User: The target is a bacterial DUF192 domain-containing protein.

Target sequence: MIAKIGDSIIANNVKIASTTIDRMIGLMFKEKMVGFDALLIEPCNSIHTFFMCYAIDVVFLNKNYEVVKIIRNMKPWRLSAIYFRATKVLELQAGTLPENVSKGDKLVMHV

Starting minibinder sequence: SRRERRLRELLRQLDEAFDELNRALKAQGPGSYNLSVPPAHRAFARIARIKDALAREFGVNIR

Computed backbone of the complex, before any changes:
């Protein structure tokens, strides 16, 4: 699954974490992402990085896949604010979210 | 308000439960994260219950 904003590819292999177990563990305890370059977590309006081994770029999205909030280079052992307009979050390895992505952009998922 | 105090209390408890999990995993030795060992399992279960309360009572979905 590919995530795009306009013609820009954001991620080439998005993993969806919609089960209870996947949402609870997320990226915790793992030294790197394997087999995917972004994790989509739903439902989600706040994230933590406790027990993470690396920093991430974070994109909070509303129900229409519009960007509500971006947190770049979120370090391990942090807790974000609660973004009540968000319903899902996309997490990428820190530094991989294109610099031109901003609030209000629309993310489109392609199979 | 009473509702705001409840939310703050749940968030405080969540922070404490993560600290509890961290202590339990550190007791296993460097780099260990075996969640099946009872102290770690209890802390992880506590985290799950607090997250569930946050979702049910406030629509707060922390992941």
């Amino acid at each position: 699954m590919i995530a795009k904003i306009g013609d820009s590819i954001i991620a080439n292999n998005v993993k969806i974490a919609s089960t209870t177990i996947d949402r609870m563990i997320g990226l915790m305890f793992k030294e790197k992402m394997v087999g995917f370059d972004a994790l989509l977590i739903e439902p989600c309006n706040s994230i933590h990085t406790f027990f993470m081994c690396y920093a991430i770029d974070v994109v909070f999205l509303n129900k229409n896949y519009e960007v509500v909030k971006i947190i770049r280079n979120m370090k391990p052992w942090r807790l974000s604010a609660i973004y009540f307009r968000a319903t899902k979050v996309l997490e990428l390895q820190a530094g991989t979210l294109p610099e031109n992505v901003s609030k209000g952009d629309k993310l489109v998922m392609h199979v | 308000s009473r509702r705001e105090r409840r939310l703050r209390e749940l968030l405080r408890q969540l922070d404490e439960a993560f600290d509890e999990l961290n202590r339990a995993l550190k007791a296993q030795g460097p780099g260990s994260y075996n969640l099946s060992v009872p102290p770690a399992h209890r802390a992880f279960a506590r985290i799950a219950r607090i997250k569930d309360a946050l979702a049910r009572e406030f629509g707060v979905n922390i992941r």

Expert: All structures and outcomes discussed here are computed predictions, plausible but not verified by measurement.

User: What does Tyr33Lys do to the binder?

Expert: It ranks about the same as the starting design, which remains the parent. Tyrosine and lysine at this loop position both lie against target Phe29, so that contact does not seem to need an aromatic ring.

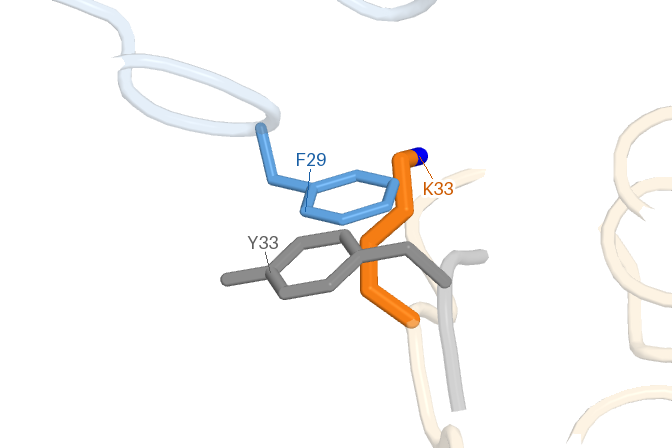
Tyr33Lys beside target Phe29, with the old side chain gray, the new one orange and target residues blue. Here and below, any dashes link polar atoms that lie close in one sampled model; the text counts only contacts that most of the models share.

User: How about Asn61Tyr?

Expert: Predicted affinity rises, and this design becomes the parent. In the binder's C-terminal tail, Asn61 touches target Pro43 and Cys44 and forms backbone hydrogen bonds with target Asn45 and Ser46. Tyrosine keeps all of these and also rests against Asn45. Elsewhere, binder Phe44 reaches target Ile25, while binder Lys51 loses its hydrogen bond to target His48. The ring's broader coverage of the target loop probably explains the gain.

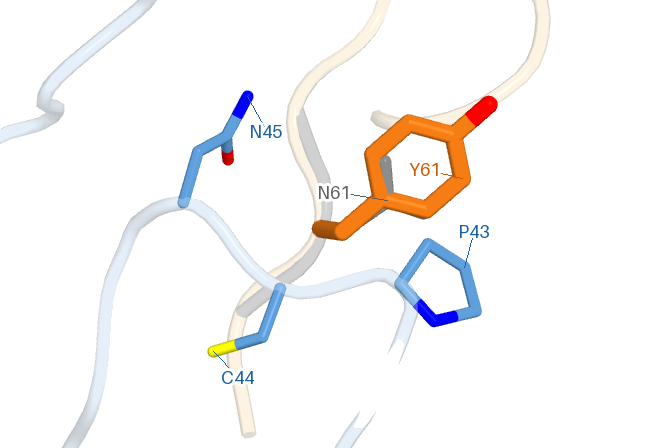
Asn61Tyr with target Pro43, Cys44 and Asn45.

User: And Leu21Val, Phe44Val and Ala48Leu together?

Expert: The design ranks far worse, so the parent stays. In the parent, Leu21 on the first helix meets target Phe51. On the second helix, Phe44 covers target Met24 and Ile25, and Ala48 sits against Met24. The mutant cannot be placed reliably on the target. Shrinking two hydrophobic side chains may leave gaps, and enlarging the alanine may cause crowding, but their effects cannot be separated.

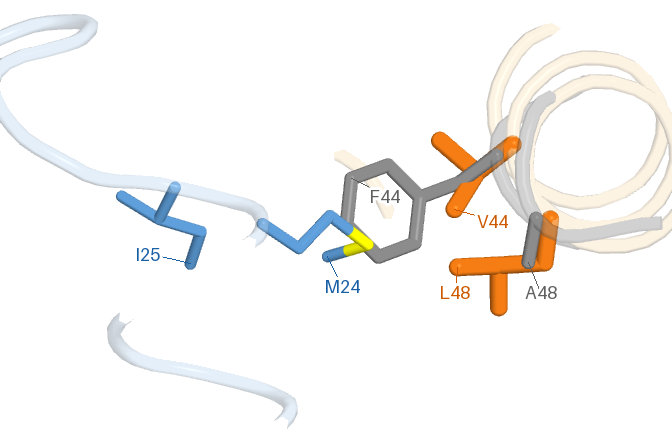
Phe44Val and Ala48Leu with target Met24 and Ile25.

User: What happens with Tyr33Met, Gly59Arg and Ile62Ala?

Expert: Predicted affinity falls sharply, and none is kept. The parent's Tyr33 touches target Phe29, its Gly59 backbone hydrogen-bonds to target Asn45, and its Ile62 lies against target Ser46. No dependable bound arrangement emerges for the mutant. Losing glycine's flexibility or isoleucine's bulk could unseat the tail, though no single mutation can be blamed.

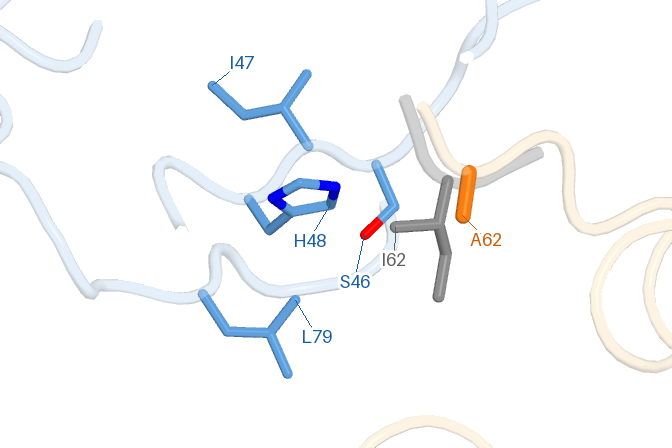
Ile62Ala with target Ser46, Ile47, His48 and Leu79.

User: How does Phe18Tyr fare?

Expert: It is a poorer predicted binder, so Phe18 stays. This first-helix ring nestles against target His48, Phe50 and Phe51. Tyrosine retains those contacts and adds a hydrogen bond to His48, while binder Arg63 gains a salt bridge to target Glu91. However, binder Asn22 and Phe44 lose touch with target Trp77 and Ile25, respectively. Accommodating the hydroxyl may cost more than the new polar interactions repay.

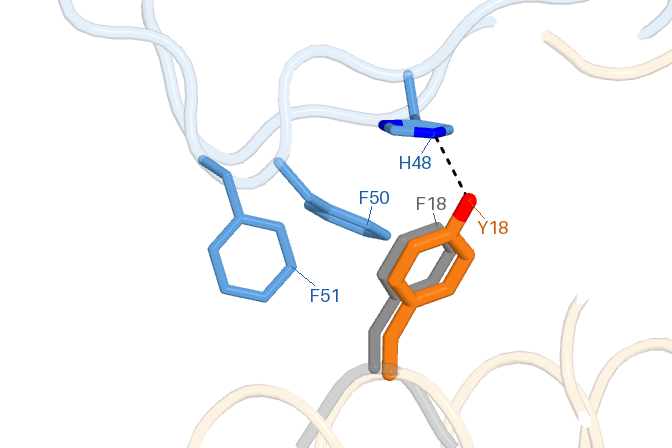
Phe18Tyr with target His48, Phe50 and Phe51.

User: What about Phe18Ser, Phe58Tyr and Gly59Phe?

Expert: This combination ranks far worse and is dropped. Its placement on the target is too uncertain to describe. Serine removes the ring that meets target His48, Phe50 and Phe51, and replacing Gly59 may strain the backbone that bonds to target Asn45. Binder Phe58, on the second helix, only grazes target Phe84 in the parent. Any of the three mutations could contribute.

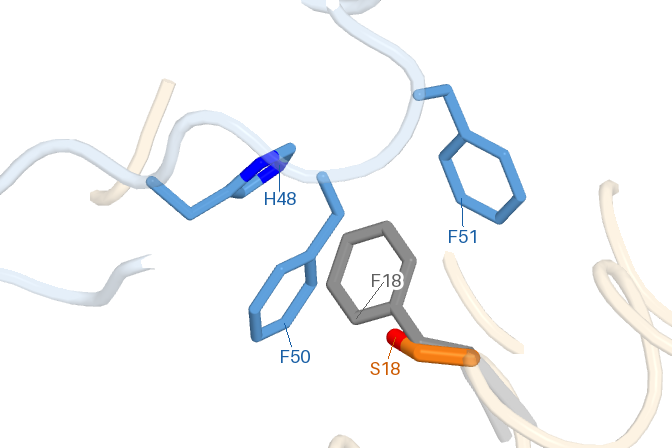
Phe18Ser with target His48, Phe50 and Phe51.

User: And Tyr33Glu, Phe58Tyr and Tyr61Phe?

Expert: Predicted affinity is essentially unchanged, and the parent stands. Glu33 still meets target Phe29, Tyr58 still only brushes target Phe84, and Phe61 reproduces tyrosine's contacts with target Pro43, Cys44, Asn45 and Ser46. Unless the mutations offset one another, the hydroxyl at binder position 61 is dispensable.

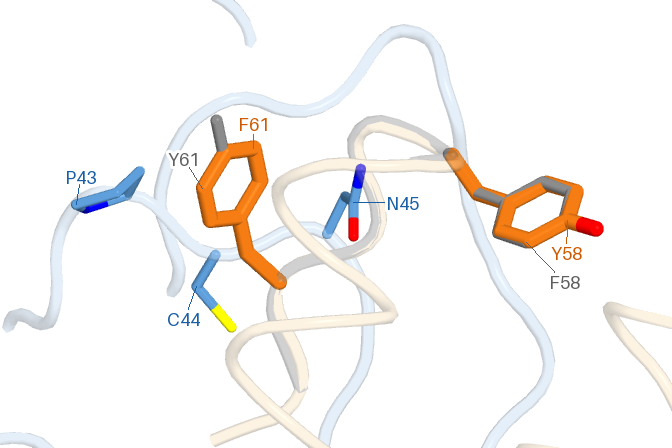
Tyr61Phe and Phe58Tyr with target Pro43, Cys44 and Asn45.

User: What does Leu35Phe do?

Expert: The design is predicted to bind more weakly, so leucine is retained. Both side chains reach from the binder's loop to target Phe29, and the contacts do not explain the difference.

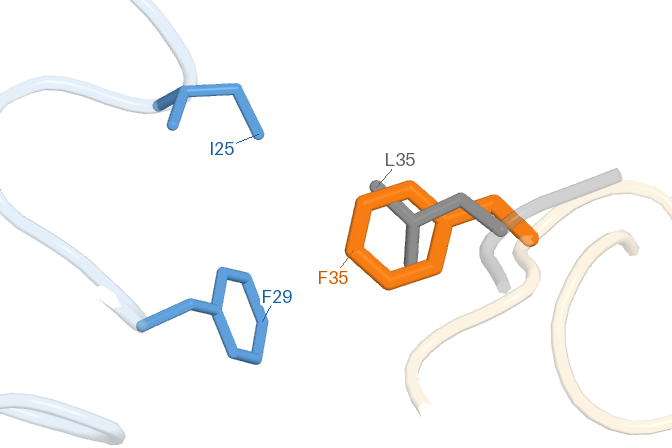
Leu35Phe with target Ile25 and Phe29.

User: How about Tyr33Glu alone?

Expert: It ranks level with the parent and is not adopted. Glutamate touches target Phe29, as tyrosine and lysine do. With either charge tolerated, this position appears undemanding.

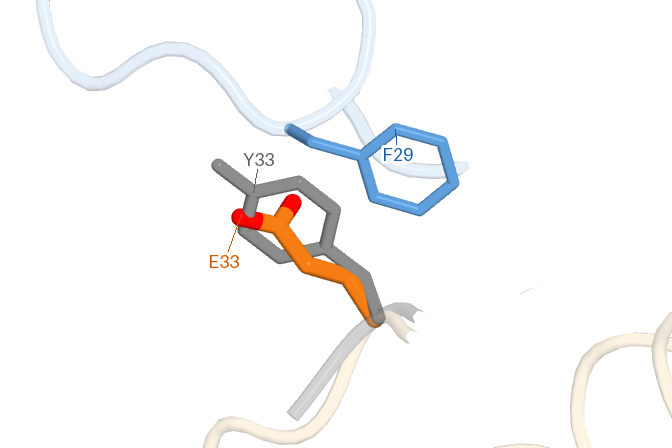
Tyr33Glu with target Phe29.

User: What about Arg63Tyr?

Expert: This is a better predicted binder and becomes the parent. At the tail's tip, Arg63 lies against target Arg23, Ile41 and Cys44, bringing two positive charges close together. Tyrosine keeps those neighbours without the charge and also reaches target Met24. It gives up a hydrogen bond to the backbone of target Pro43, but its own backbone now pairs with target His48 as well as Ser46. Better packing and less repulsion plausibly outweigh the contacts lost elsewhere, between binder Phe44 and target Ile25 and between binder Tyr61 and target Asn45.

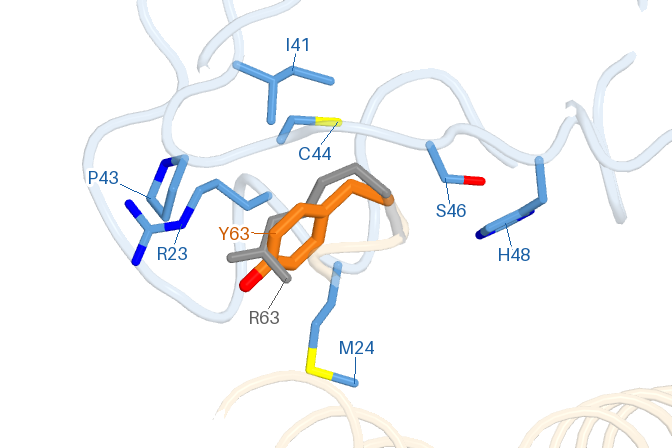
Arg63Tyr with target Arg23, Met24, Ile41, Pro43, Cys44, Ser46 and His48.

User: What happens with Asp15Gly, Asn22Asp and Lys51Leu?

Expert: The design is predicted to bind more tightly, and all three pass into the new parent. On the first helix, Asp15 only skims target Phe50 and glycine makes no lasting contact, while position 22 stays against target Phe51. On the second, Lys51 hardly reaches target Met24 and His48, whereas leucine settles onto Met24, joined by binder Ile47. In the tail, Tyr61 regains its packing against target Asn45, and Ile62 loses contact with target Ile47. A fuller hydrophobic cover for Met24 is a reasonable explanation, but Lys51Leu is not isolated here.

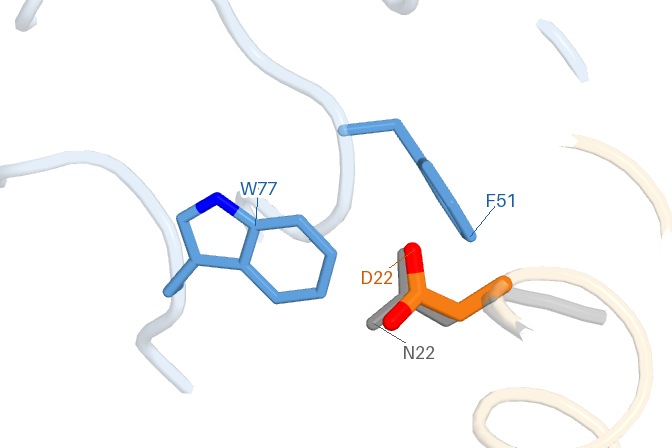
Asn22Asp with target Phe51 and Trp77.

User: And Asp22Ala?

Expert: Predicted affinity holds steady, and the parent keeps Asp22. Alanine touches target Phe51 just as aspartate does, suggesting that the carboxylate contributes little.

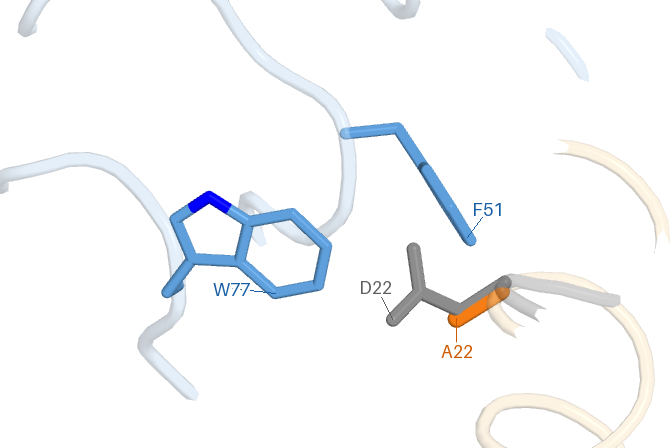
Asp22Ala with target Phe51 and Trp77.

User: What does Tyr63Arg do in this parent?

Expert: It ranks far worse, so tyrosine stays. Arginine preserves the backbone pairing with target Ser46 and His48 and recovers the hydrogen bond to target Pro43, but it loses target Met24. The extra bond apparently cannot replace the ring's packing, and a positive charge beside target Arg23 may also hurt.

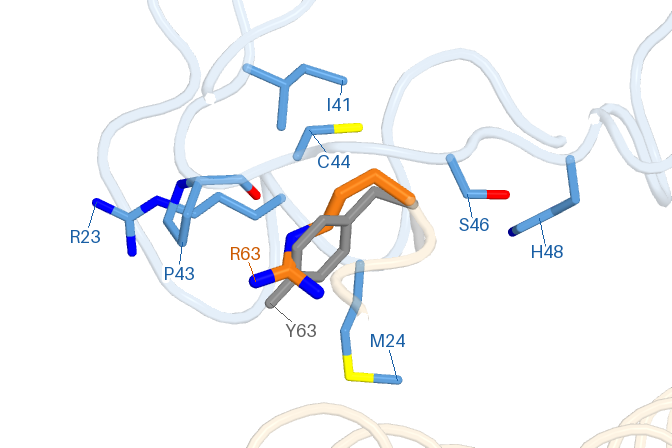
Tyr63Arg with target Arg23, Met24, Ile41, Pro43, Cys44, Ser46 and His48.

User: How does Tyr61Gln fare?

Expert: Predicted affinity falls, and the parent is unchanged. Glutamine maintains the backbone hydrogen bonds and touches target Pro43 and Cys44, but no longer packs against target Asn45. It resembles the original asparagine, which supports a preference for a ring over an amide here.

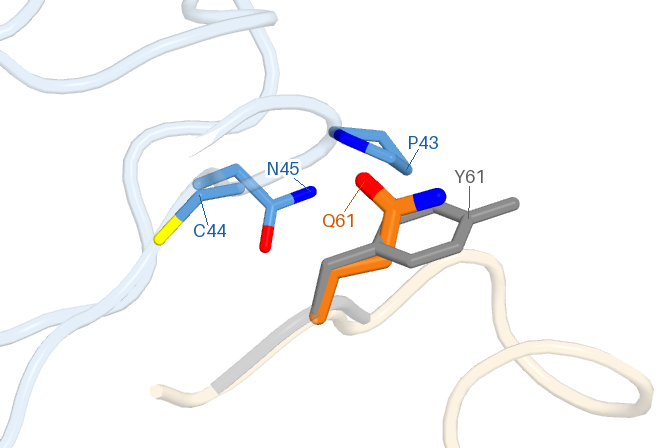
Tyr61Gln with target Pro43, Cys44 and Asn45.

User: What about Val60Gln?

Expert: It is a much poorer predicted binder and is set aside. Both side chains extend from the tail to target Ile82 and Phe84, so the partners do not change. The likely cost is chemical: a polar amide gives up water to sit against hydrophobic side chains that offer no hydrogen bonds in return.

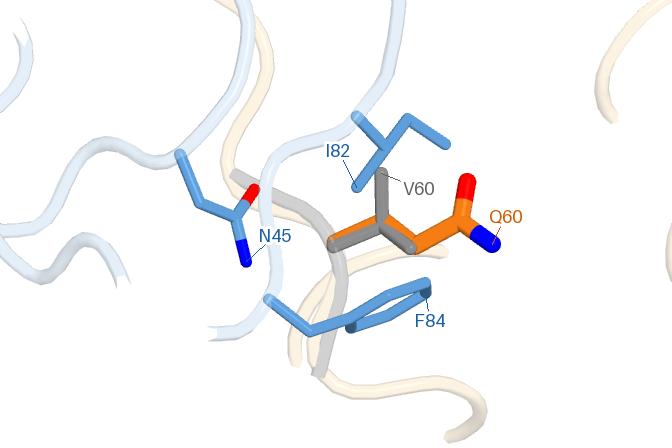
Val60Gln with target Asn45, Ile82 and Phe84.

User: And Tyr63Leu?

Expert: The design is predicted to bind far more weakly, so Tyr63 remains. Leucine touches the same target residues, Arg23, Met24, Ile41 and Cys44, but loses the backbone pairing with target His48. Binder Ile62 gains contact with that histidine, while binder Ile47 comes away from Met24. An uncharged side chain that reaches Met24 thus seems insufficient, and tyrosine's flat ring or hydroxyl may matter.

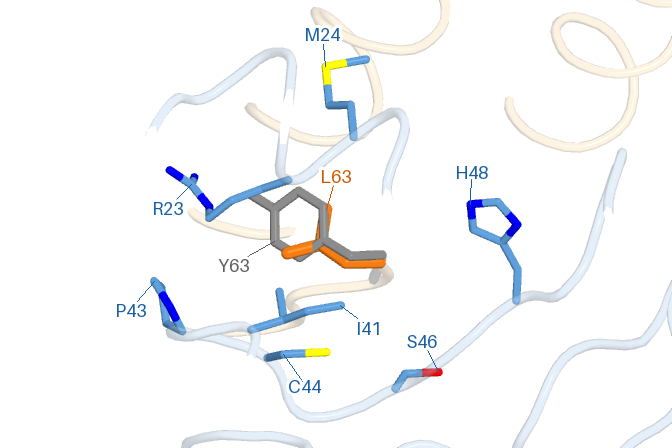
Tyr63Leu with target Arg23, Met24, Ile41, Pro43, Cys44, Ser46 and His48.

User: What happens with Phe18Trp, Leu35Arg and Phe44Leu?

Expert: Predicted affinity falls steeply, and none is carried forward. Trp18 keeps phenylalanine's partners and adds target Met28. Arg35 loses leucine's light touch on target Ile25 and Phe29. Where Phe44 covers target Met24 and Ile25, Leu44 only grazes Met24, and binder Ile47 loses that methionine too. Uncovering this target helix may drive the decline, although the mutations are not separated.

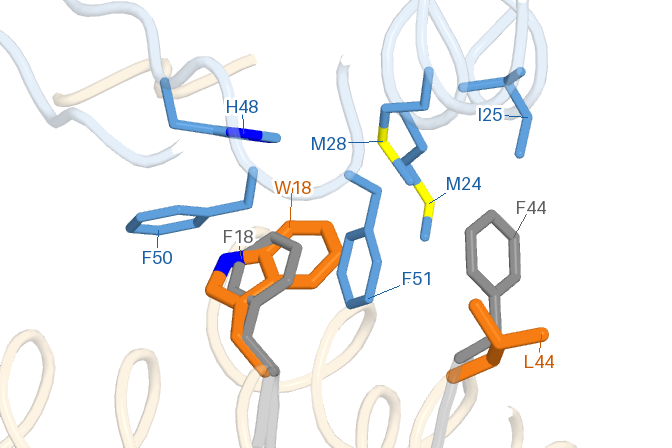
Phe18Trp and Phe44Leu with target Met24, Ile25, Met28, His48, Phe50 and Phe51.

User: Which design ranks best overall?

Expert: The one carrying Asp15Gly, Asn22Asp, Lys51Leu, Asn61Tyr and Arg63Tyr. It ranks far better than the start, and its interface is predicted with confidence.

Its sequence: SRRERRLRELLRQLGEAFDELDRALKAQGPGSYNLSVPPAHRAFARIARILDALAREFGVYIY

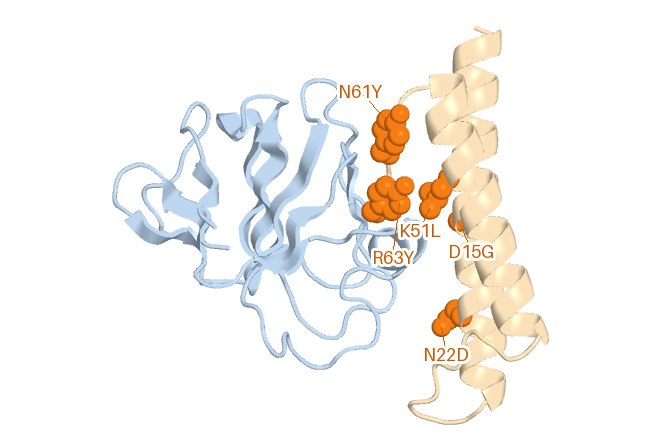
The final complex, with the target pale blue, the binder pale orange and side chains that differ from the start as orange spheres.

User: What does this target want from a binder?

Expert: The predictions favor a tail whose backbone pairs with target Asn45, Ser46 and His48, supported by well-matched side chains. These are a hydrophobic valine at binder position 60 against target Ile82 and Phe84, an aromatic ring at 61 over target Pro43 to Asn45, and tyrosine at 63 beside target Arg23 and Met24.

On the binder's helices, they favor hydrophobic surfaces. Phe18, Leu21 and Leu25 gather around target Phe51, while Phe44, Ile47, Ala48 and Leu51 surround target Met24. Binder positions 22 and 33 appear tolerant.

They disfavor amides at binder positions 60 and 61, arginine or leucine at 63, tyrosine at 18 and phenylalanine at 35. Binder Leu21, Phe44, Ala48, Gly59 and Ile62 are prudently kept, though that evidence comes only from combined mutations. An extra hydrogen bond or contact does not by itself ensure higher predicted affinity.